The starting design is a nanobody that sits against a largely helical face of small ribosomal subunit protein bS16 from Gammaproteobacteria. Every structure and binding outcome here is computed, and nothing has been measured.

Target sequence: MLKIRLSRLGRKKRPFYRVIVTNNLNSRDGKFIEKIGFFDPLKSKKSGIQLNIKRLNHWINFGAKVSKRVSYIIKRNISKDINEK

Starting nanobody: QVQLVESGGGLVQAGGSLRLSCAASGFTQLVLKEGWYRQAPGKEREFVAAIDTGDGSTYYADSVKGRFTISRDNAKNTVYLQMNSLKPEDTAVYYCAVEALGDGSSLSSKYYWGQGTQVTVSS

Here is the predicted structure of the unmutated complex.
Amino acid sequence: MLKIRLSRLGRKKRPFYRVIVTNNLNSRDGKFIEKIGFFDPLKSKKSGIQLNIKRLNHWINFGAKVSKRVSYIIKRNISKDINEK
Amino acid sequence: QVQLVESGGGLVQAGGSLRLSCAASGFTQLVLKEGWYRQAPGKEREFVAAIDTGDGSTYYADSVKGRFTISRDNAKNTVYLQMNSLKPEDTAVYYCAVEALGDGSSLSSKYYWGQGTQVTVSS
């Protein structure tokens, strides 16, 4: 089953994540199909995320399931007007 | 090609119930939220309810809380709005809406709208 998930990097008090496409649940061993982005949880919105949207949508079209954490990060970082209408 | 097909609208007496359905197809992007908006004659389109596709969280306008329930059938890619205890003030065209991730180079979203289904609540 194709999944798009976070893969933790960095050190204990300075976490940093890759956004990866994988065929299995064991992504910690570096077994993944493609790295499509990064997420730094300690940085503010736009500066903390990098995502190749075309590759993301490509894998979605091929049936990849996006993890809850990746979905949340994407939603939180979408550009919107300051006034929430 | 993206398609949103609404059904379930109609005429009902005050205090009655209706269930709206929205079948979604053709999305190649990540769908972020699905929901319902409504527009009464002479008024601006207003938010009614939404469901988050990632964690299933639901959101409601204050005017419909406790009366309306949004739900989703993931297998059918269909969103439902159960409307109970309907009031004449609920009379409007109800639109299915889907927020999906855009296809540009930056993080942005696009909204897709159905054609609308009329709900008329008589006193």

Numbering runs sequentially along each chain, not by an antibody scheme. In the binder's CDR1 loop, Thr28 and Gln29 rest on target Asn61 and Asn57 respectively, while Leu30 nestles among target Ile60, Val66 and Ile74. Target Lys75 makes a backbone hydrogen bond with binder Leu32 and a salt bridge with Asp52 of CDR2. In CDR3, Leu101 covers target Ile53, Gly102 makes a backbone hydrogen bond to target Asn57, Leu107 lies against target Ile49, Ile53 and Asn77, and Ser109 meets target Ile78.

Each candidate is made from, and compared with, the parent: the best design so far.

## Candidate 1

With Asp52→Gln, Asp103→Leu and Ser106→Trp, the nanobody is predicted to bind more weakly. Neutral glutamine cannot keep the salt bridge to target Lys75, and the other edits add hydrophobic bulk where the parent only brushes target Ile53. No reliable pose emerges, so the cause is uncertain.

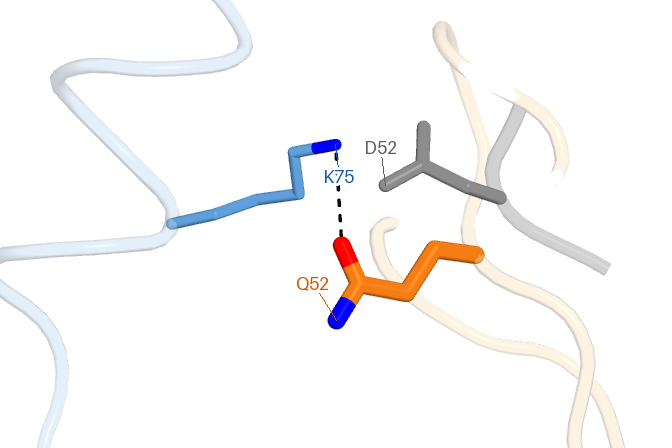
Asp52→Gln beside target Lys75, with the old side chain in gray, the new one in orange and the target in blue. Each close-up shows one of several predicted models, with close polar atoms joined by dashes; the description keeps to bonds found in a majority of the models.

## Candidate 2

Thr53→Gln, Leu101→Tyr and Ser108→Trp are predicted to destabilize the complex greatly. In the parent, Leu101 sits on target Ile53, while Thr53 and Ser108 skim target Lys75 and Ile78. The aromatic rings may crowd this surface, but their placement is unresolved.

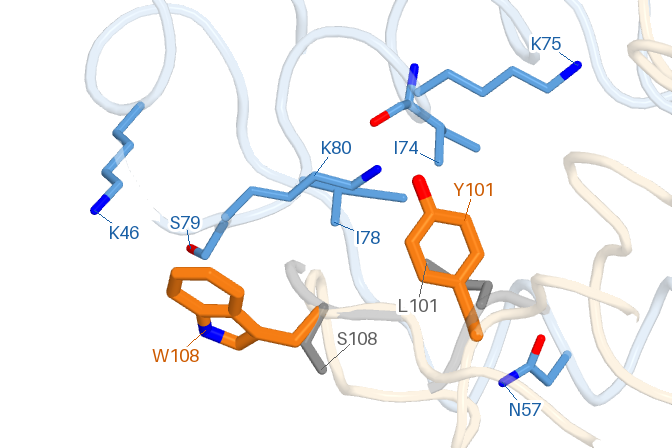
Leu101→Tyr and Ser108→Trp, laid onto the parent's pose, near target Asn57, Ile74 and Ile78.

## Candidate 3

Gly102→Thr, Gly104→Ser and Ser106→Arg leave predicted binding about the same. Arg106 gains a salt bridge to target Asp81, and Ser104 stays peripheral. Position 102 loses its backbone hydrogen bond to target Asn57 as binder Leu30 gains one. Gains and losses may cancel, and the parent stays.

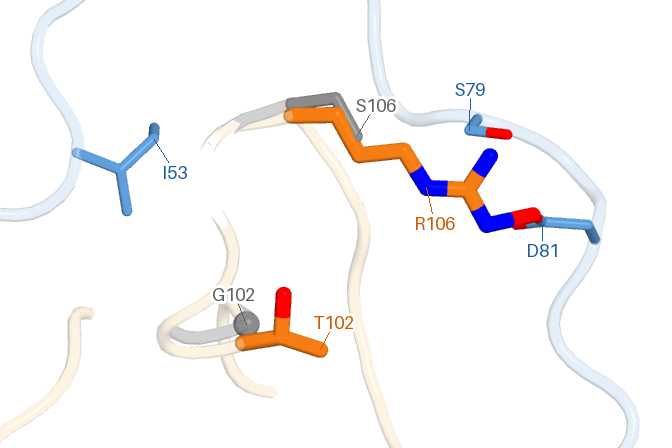
Ser106→Arg and Gly102→Thr with target Ile53, Ser79 and Asp81.

## Candidate 4

The candidate carrying Gly102→Lys, Ser105→Leu and Leu107→Tyr is predicted to bind more weakly. Tyrosine may fit less well than leucine against target Ile49 and Ile53, and lysine replaces the glycine bonded to target Asn57. The new pose is too uncertain to separate these effects.

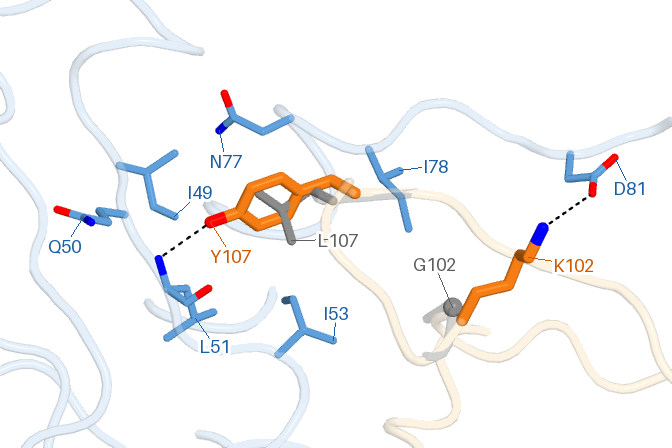
Leu107→Tyr and Gly102→Lys with target Ile49, Ile53 and Asn77.

## Candidate 5

Together, Asp52→Leu, Leu101→Val and Gly102→Thr are predicted to destabilize the complex severely, and no dependable pose results. The charge facing target Lys75 is gone, and the shorter valine may fall short of target Ile53. Candidate 3 tolerates Thr102, making the other edits likelier causes.

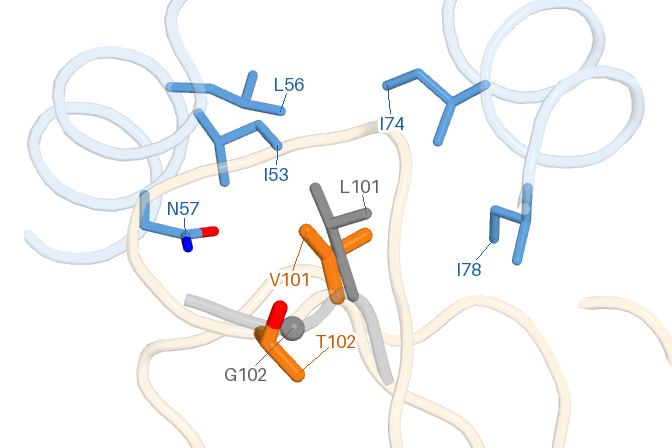
Leu101→Val and Gly102→Thr, overlaid on the parent's pose, with target Ile53, Leu56 and Asn57.

## Candidate 6

Asp52→Ala, Leu101→Trp and Ser105→Glu give a design predicted to bind far more weakly. Alanine offers target Lys75 neither charge nor much surface, and tryptophan may be too large for leucine's place on target Ile53. Both are inferences, since the new contacts cannot be established.

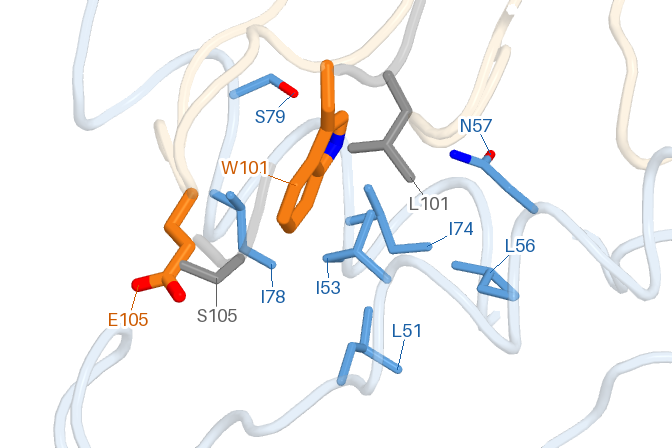
Leu101→Trp and Ser105→Glu with target Leu51, Ile53 and Ile78.

## Candidate 7

Leu30→Pro, Leu32→Tyr and Leu107→Asp are predicted to destabilize the complex sharply. All these leucines touch the target in the parent. Proline constrains the CDR1 backbone, and aspartate would put a charge against hydrophobic target Ile49 and Ile53. Either could be costly, though there is no trustworthy pose to check.

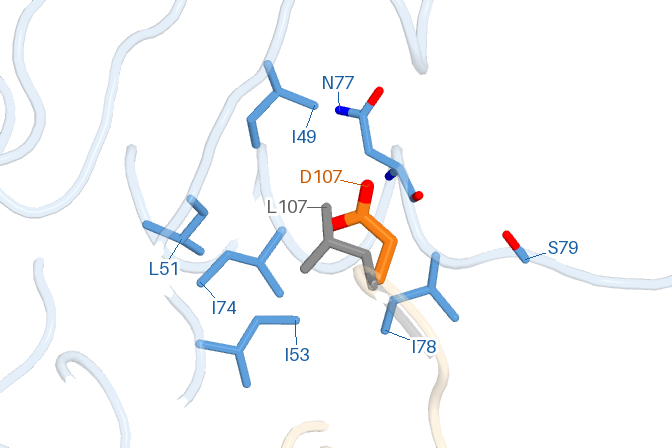
Leu107→Asp, laid onto the parent's pose, among target Ile49, Ile53 and Asn77.

## Candidate 8

After Gly54→Val, Gly102→Ser and Ser106→Arg, predicted binding is essentially unchanged. Val54 settles against target Lys68 and Ser71, which glycine hardly reaches. However, the backbone hydrogen bonds from binder positions 102 and 32 to target Asn57 and Lys75 disappear, and Arg106 finds no salt bridge this time. The starting design remains the parent.

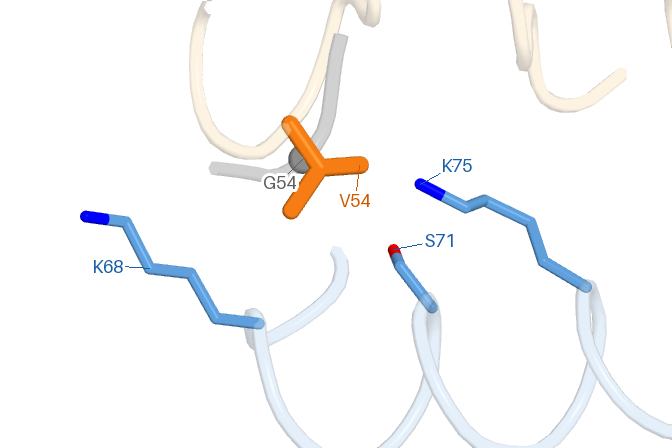
Gly54→Val with target Lys68, Ser71 and Lys75.

## Candidate 9

A nanobody with Gln29→Gly, Gly102→Val and Asp103→Arg is predicted to bind more weakly. All three positions border target Asn57 in the parent, and glycine removes a side chain that rests on it. Disturbing this neighborhood may matter, but the candidate cannot be placed with confidence.

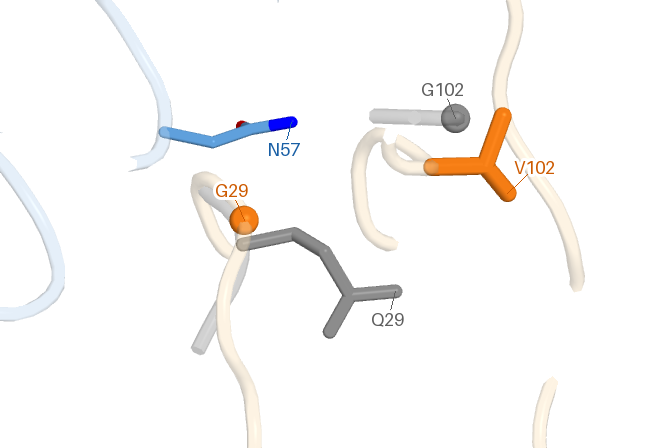
Gln29→Gly and Gly102→Val around target Asn57.

## Candidate 10

Leu107→Phe, Ser108→Asp and Ser109→Asn are predicted to destabilize the complex. This stretch of the parent lies across target Ile49, Ile53 and Ile78. Phenylalanine stays hydrophobic but changes shape, and aspartate adds charge beside a nonpolar patch. With the pose unresolved, no edit can be singled out.

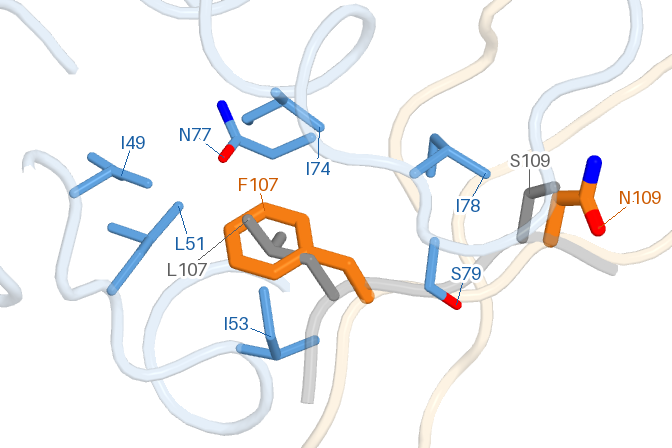
Leu107→Phe and Ser109→Asn with target Ile49, Ile53 and Ile78.

## Candidate 11

With Thr53→Gln, Ser105→Leu and Leu107→Trp, the design is predicted to bind more weakly, and its pose is uncertain. Of the replaced residues, only Leu107 makes substantial contact. Alongside candidates 4 and 10, this suggests that target Ile49 and Ile53 suit leucine better than an aromatic ring.

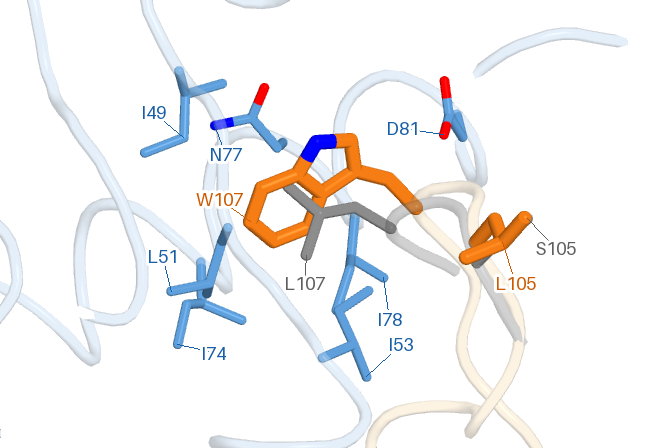
Leu107→Trp and Ser105→Leu near target Ile49, Leu51 and Ile53.

## Candidate 12

Lys33→Arg, Gly54→Val and Ser108→Thr are predicted to stabilize the complex. Val54 again supplies a side chain against target Lys68 and Ser71, and binder Asp55 joins it on Lys68. Arg33 and Thr108 make only glancing contacts. Binder Leu30 gains a backbone hydrogen bond to target Asn57, while binder Leu32 loses its bond to target Lys75.

Filling the space at position 54 plausibly helps, but candidate 8 has the same valine without a net gain, so context matters. All three edits carry forward into the new parent.

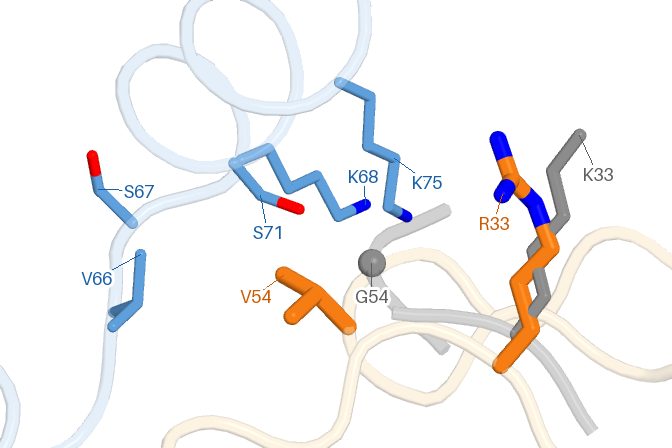
Gly54→Val and Lys33→Arg with target Lys68, Ser71 and Lys75.

## Candidate 13

Ser106→Thr, Leu107→Trp and Ser109→Tyr yield a candidate predicted to bind more weakly. Thr106 remains marginal, but Trp107 extends to target Leu51 and Ile74, and Tyr109 to target Ser79 and Lys80. Position 107 keeps only part of the hydrogen bonding to target Ser79 present in the current parent. The contacts do not clearly explain the decline: touching more of the target need not mean fitting it better.

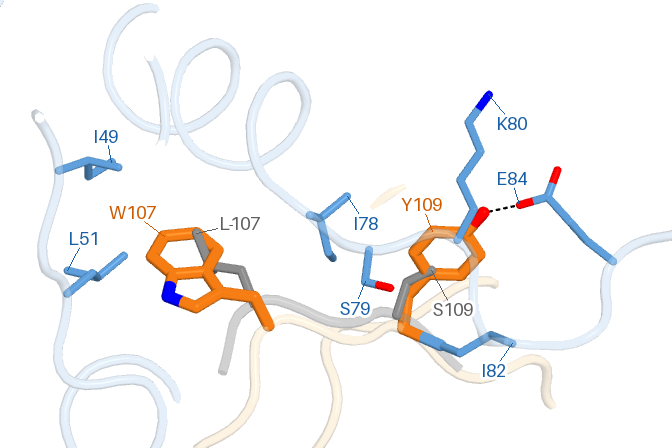
Leu107→Trp and Ser109→Tyr with target Ile49, Leu51, Ser79 and Lys80.

## Candidate 14

Given Asp52→Tyr, Leu101→Ile and Gly104→Ser, the nanobody is predicted to bind more tightly. The pose shifts. Tyr52 lies against target Lys75 in place of the salt bridge, a reasonable pairing because lysine's long hydrocarbon stem can rest on a ring. Ile101 keeps the contact with target Ile53, and Ser104 hydrogen-bonds to the backbone of target Leu51 and Ile53.

In CDR1, Thr28 leaves target Asn61 and, with Gln29, takes over from Leu30 in backbone hydrogen bonding to target Asn57. A charge at binder position 52 thus appears dispensable. The edits share the credit, and this candidate becomes the parent.

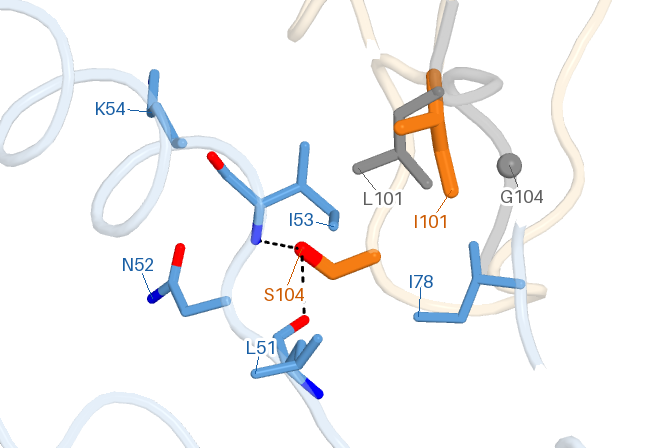
Leu101→Ile and Gly104→Ser near target Leu51, Ile53 and Lys54, with the old binder laid onto the new pose.

## Candidate 15

Leu32→Ile, Ile101→Leu and Tyr111→Phe are predicted to destabilize the complex greatly. Ile32 gains packing on target Ile74 and Ile78, and Leu101 still meets target Ile53. Phe111, lacking the hydroxyl, trades target Lys80 and Lys85 for Asp81. Binder Arg33 and Glu99 lose their hydrogen bonds to target Lys80 and Ser79, and binder Phe47 leaves target Ile82, although binder Tyr37 now touches it. These conservative edits seem to unsettle the hold on the target's C-terminal loop.

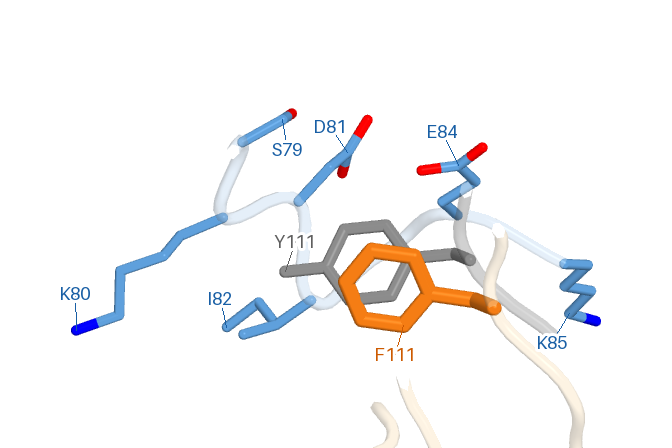
Tyr111→Phe with target Lys80, Asp81 and Lys85.

## Candidate 16

The design with Arg33→Lys, Tyr59→Leu and Ser105→Asn is predicted to bind more tightly. The restored Lys33 keeps arginine's hydrogen bond to the backbone of target Lys80 and adds one to target Ser79, which binder Leu32 now also touches. Positions 33 and 59 give up their packing on target Ile82, and Asn105 has no consistent contact. Lysine's compact charged tip may suit the loop in this pose, though its effect is not isolated. All three edits pass to the new parent.

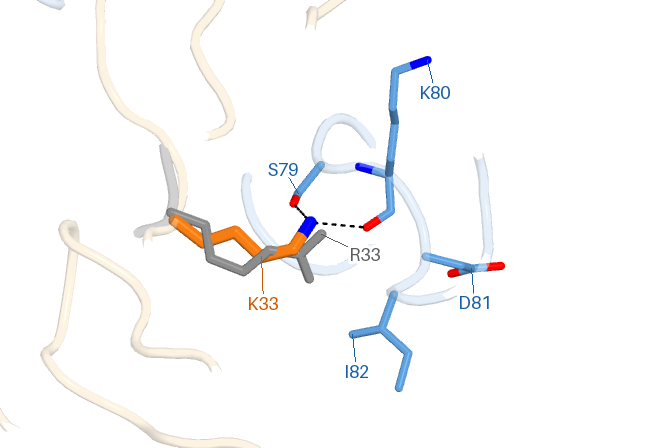
Arg33→Lys beside target Ser79, Lys80 and Ile82.

## Candidate 17

With Gln29→Leu, Lys33→Val and Ser57→Glu, the nanobody is predicted to bind much more weakly. Valine's short, nonpolar side chain cannot reproduce the hydrogen bonds to target Ser79 and Lys80, a likely cost. Glu57 turns a hydrogen bond with target Lys75 into a salt bridge, but binder Asp55 stops packing there. Leu29 only grazes the surface, and binder Thr28 loses its bond to target Asn57.

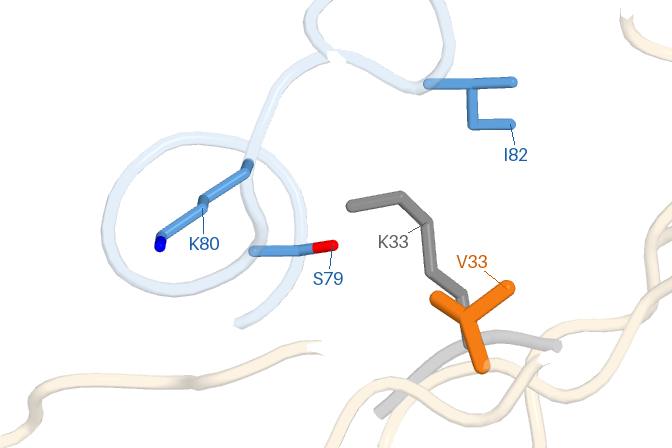
Lys33→Val with target Ser79, Lys80 and Ile82.

## Candidate 18

Leu32→Asn, Val54→Thr and Tyr111→Thr are predicted to destabilize the complex severely. In the parent, Leu32 rests on target Ser79, Val54 on target Ser71, Ile74 and Lys75, and Tyr111 on target Lys80. Each replacement offers less nonpolar surface, which may explain the loss, but no reliable pose shows the new contacts.

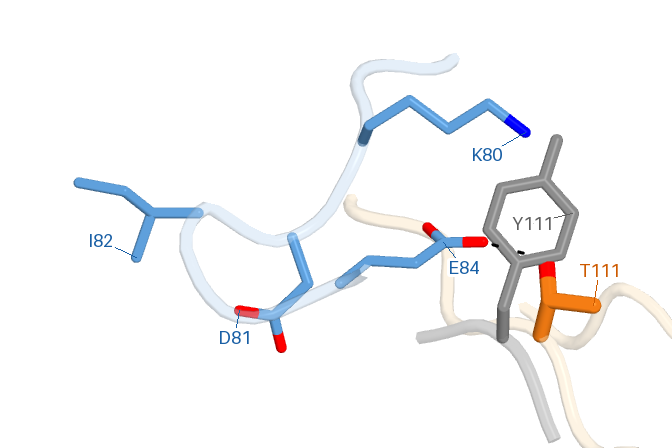
Tyr111→Thr near target Lys80, Asp81 and Ile82.

## The final design

Candidate 16 is the best overall and is predicted to bind far more tightly than the starting design. It carries Asp52→Tyr, Gly54→Val, Tyr59→Leu, Leu101→Ile, Gly104→Ser, Ser105→Asn and Ser108→Thr, with position 33 back at its original lysine.

Final nanobody: QVQLVESGGGLVQAGGSLRLSCAASGFTQLVLKEGWYRQAPGKEREFVAAIYTVDGSTLYADSVKGRFTISRDNAKNTVYLQMNSLKPEDTAVYYCAVEAIGDSNSLTSKYYWGQGTQVTVSS

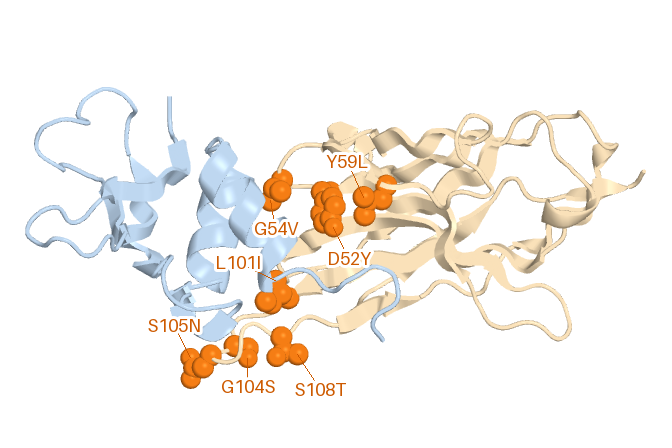
The whole final complex, with the target in pale blue, the binder in pale orange and side chains that differ from the start as orange spheres.

## What this target wants

Around target Ile49 and Ile53, the predictions favor medium-sized aliphatic side chains: binder Leu30, Ile101 and Leu107 all converge on Ile53. Nearby, binder Thr28 makes a backbone hydrogen bond to target Asn57. Along the helix bearing target Lys75, they favor nonpolar packing from binder Tyr52 and Val54, with Asp55 and Ser57 supplying the salt bridge and hydrogen bond.

The target's loop from Ser79 to Ile82 is best served, in these models, by hydrogen-bonding partners (binder Lys33, Glu99 and framework Tyr37) flanked by packing from binder Leu32, Tyr111 and framework Phe47.

Because the edits come in groups, lessons about single positions remain inferences. Even so, the predictions disfavor aromatic rings at binder positions 101 and 107, a charge at 107, and smaller or more polar replacements for the packing residues. They favor keeping the hydrogen bonds to target Ser79 and Lys80 over trading them for extra hydrophobic contact.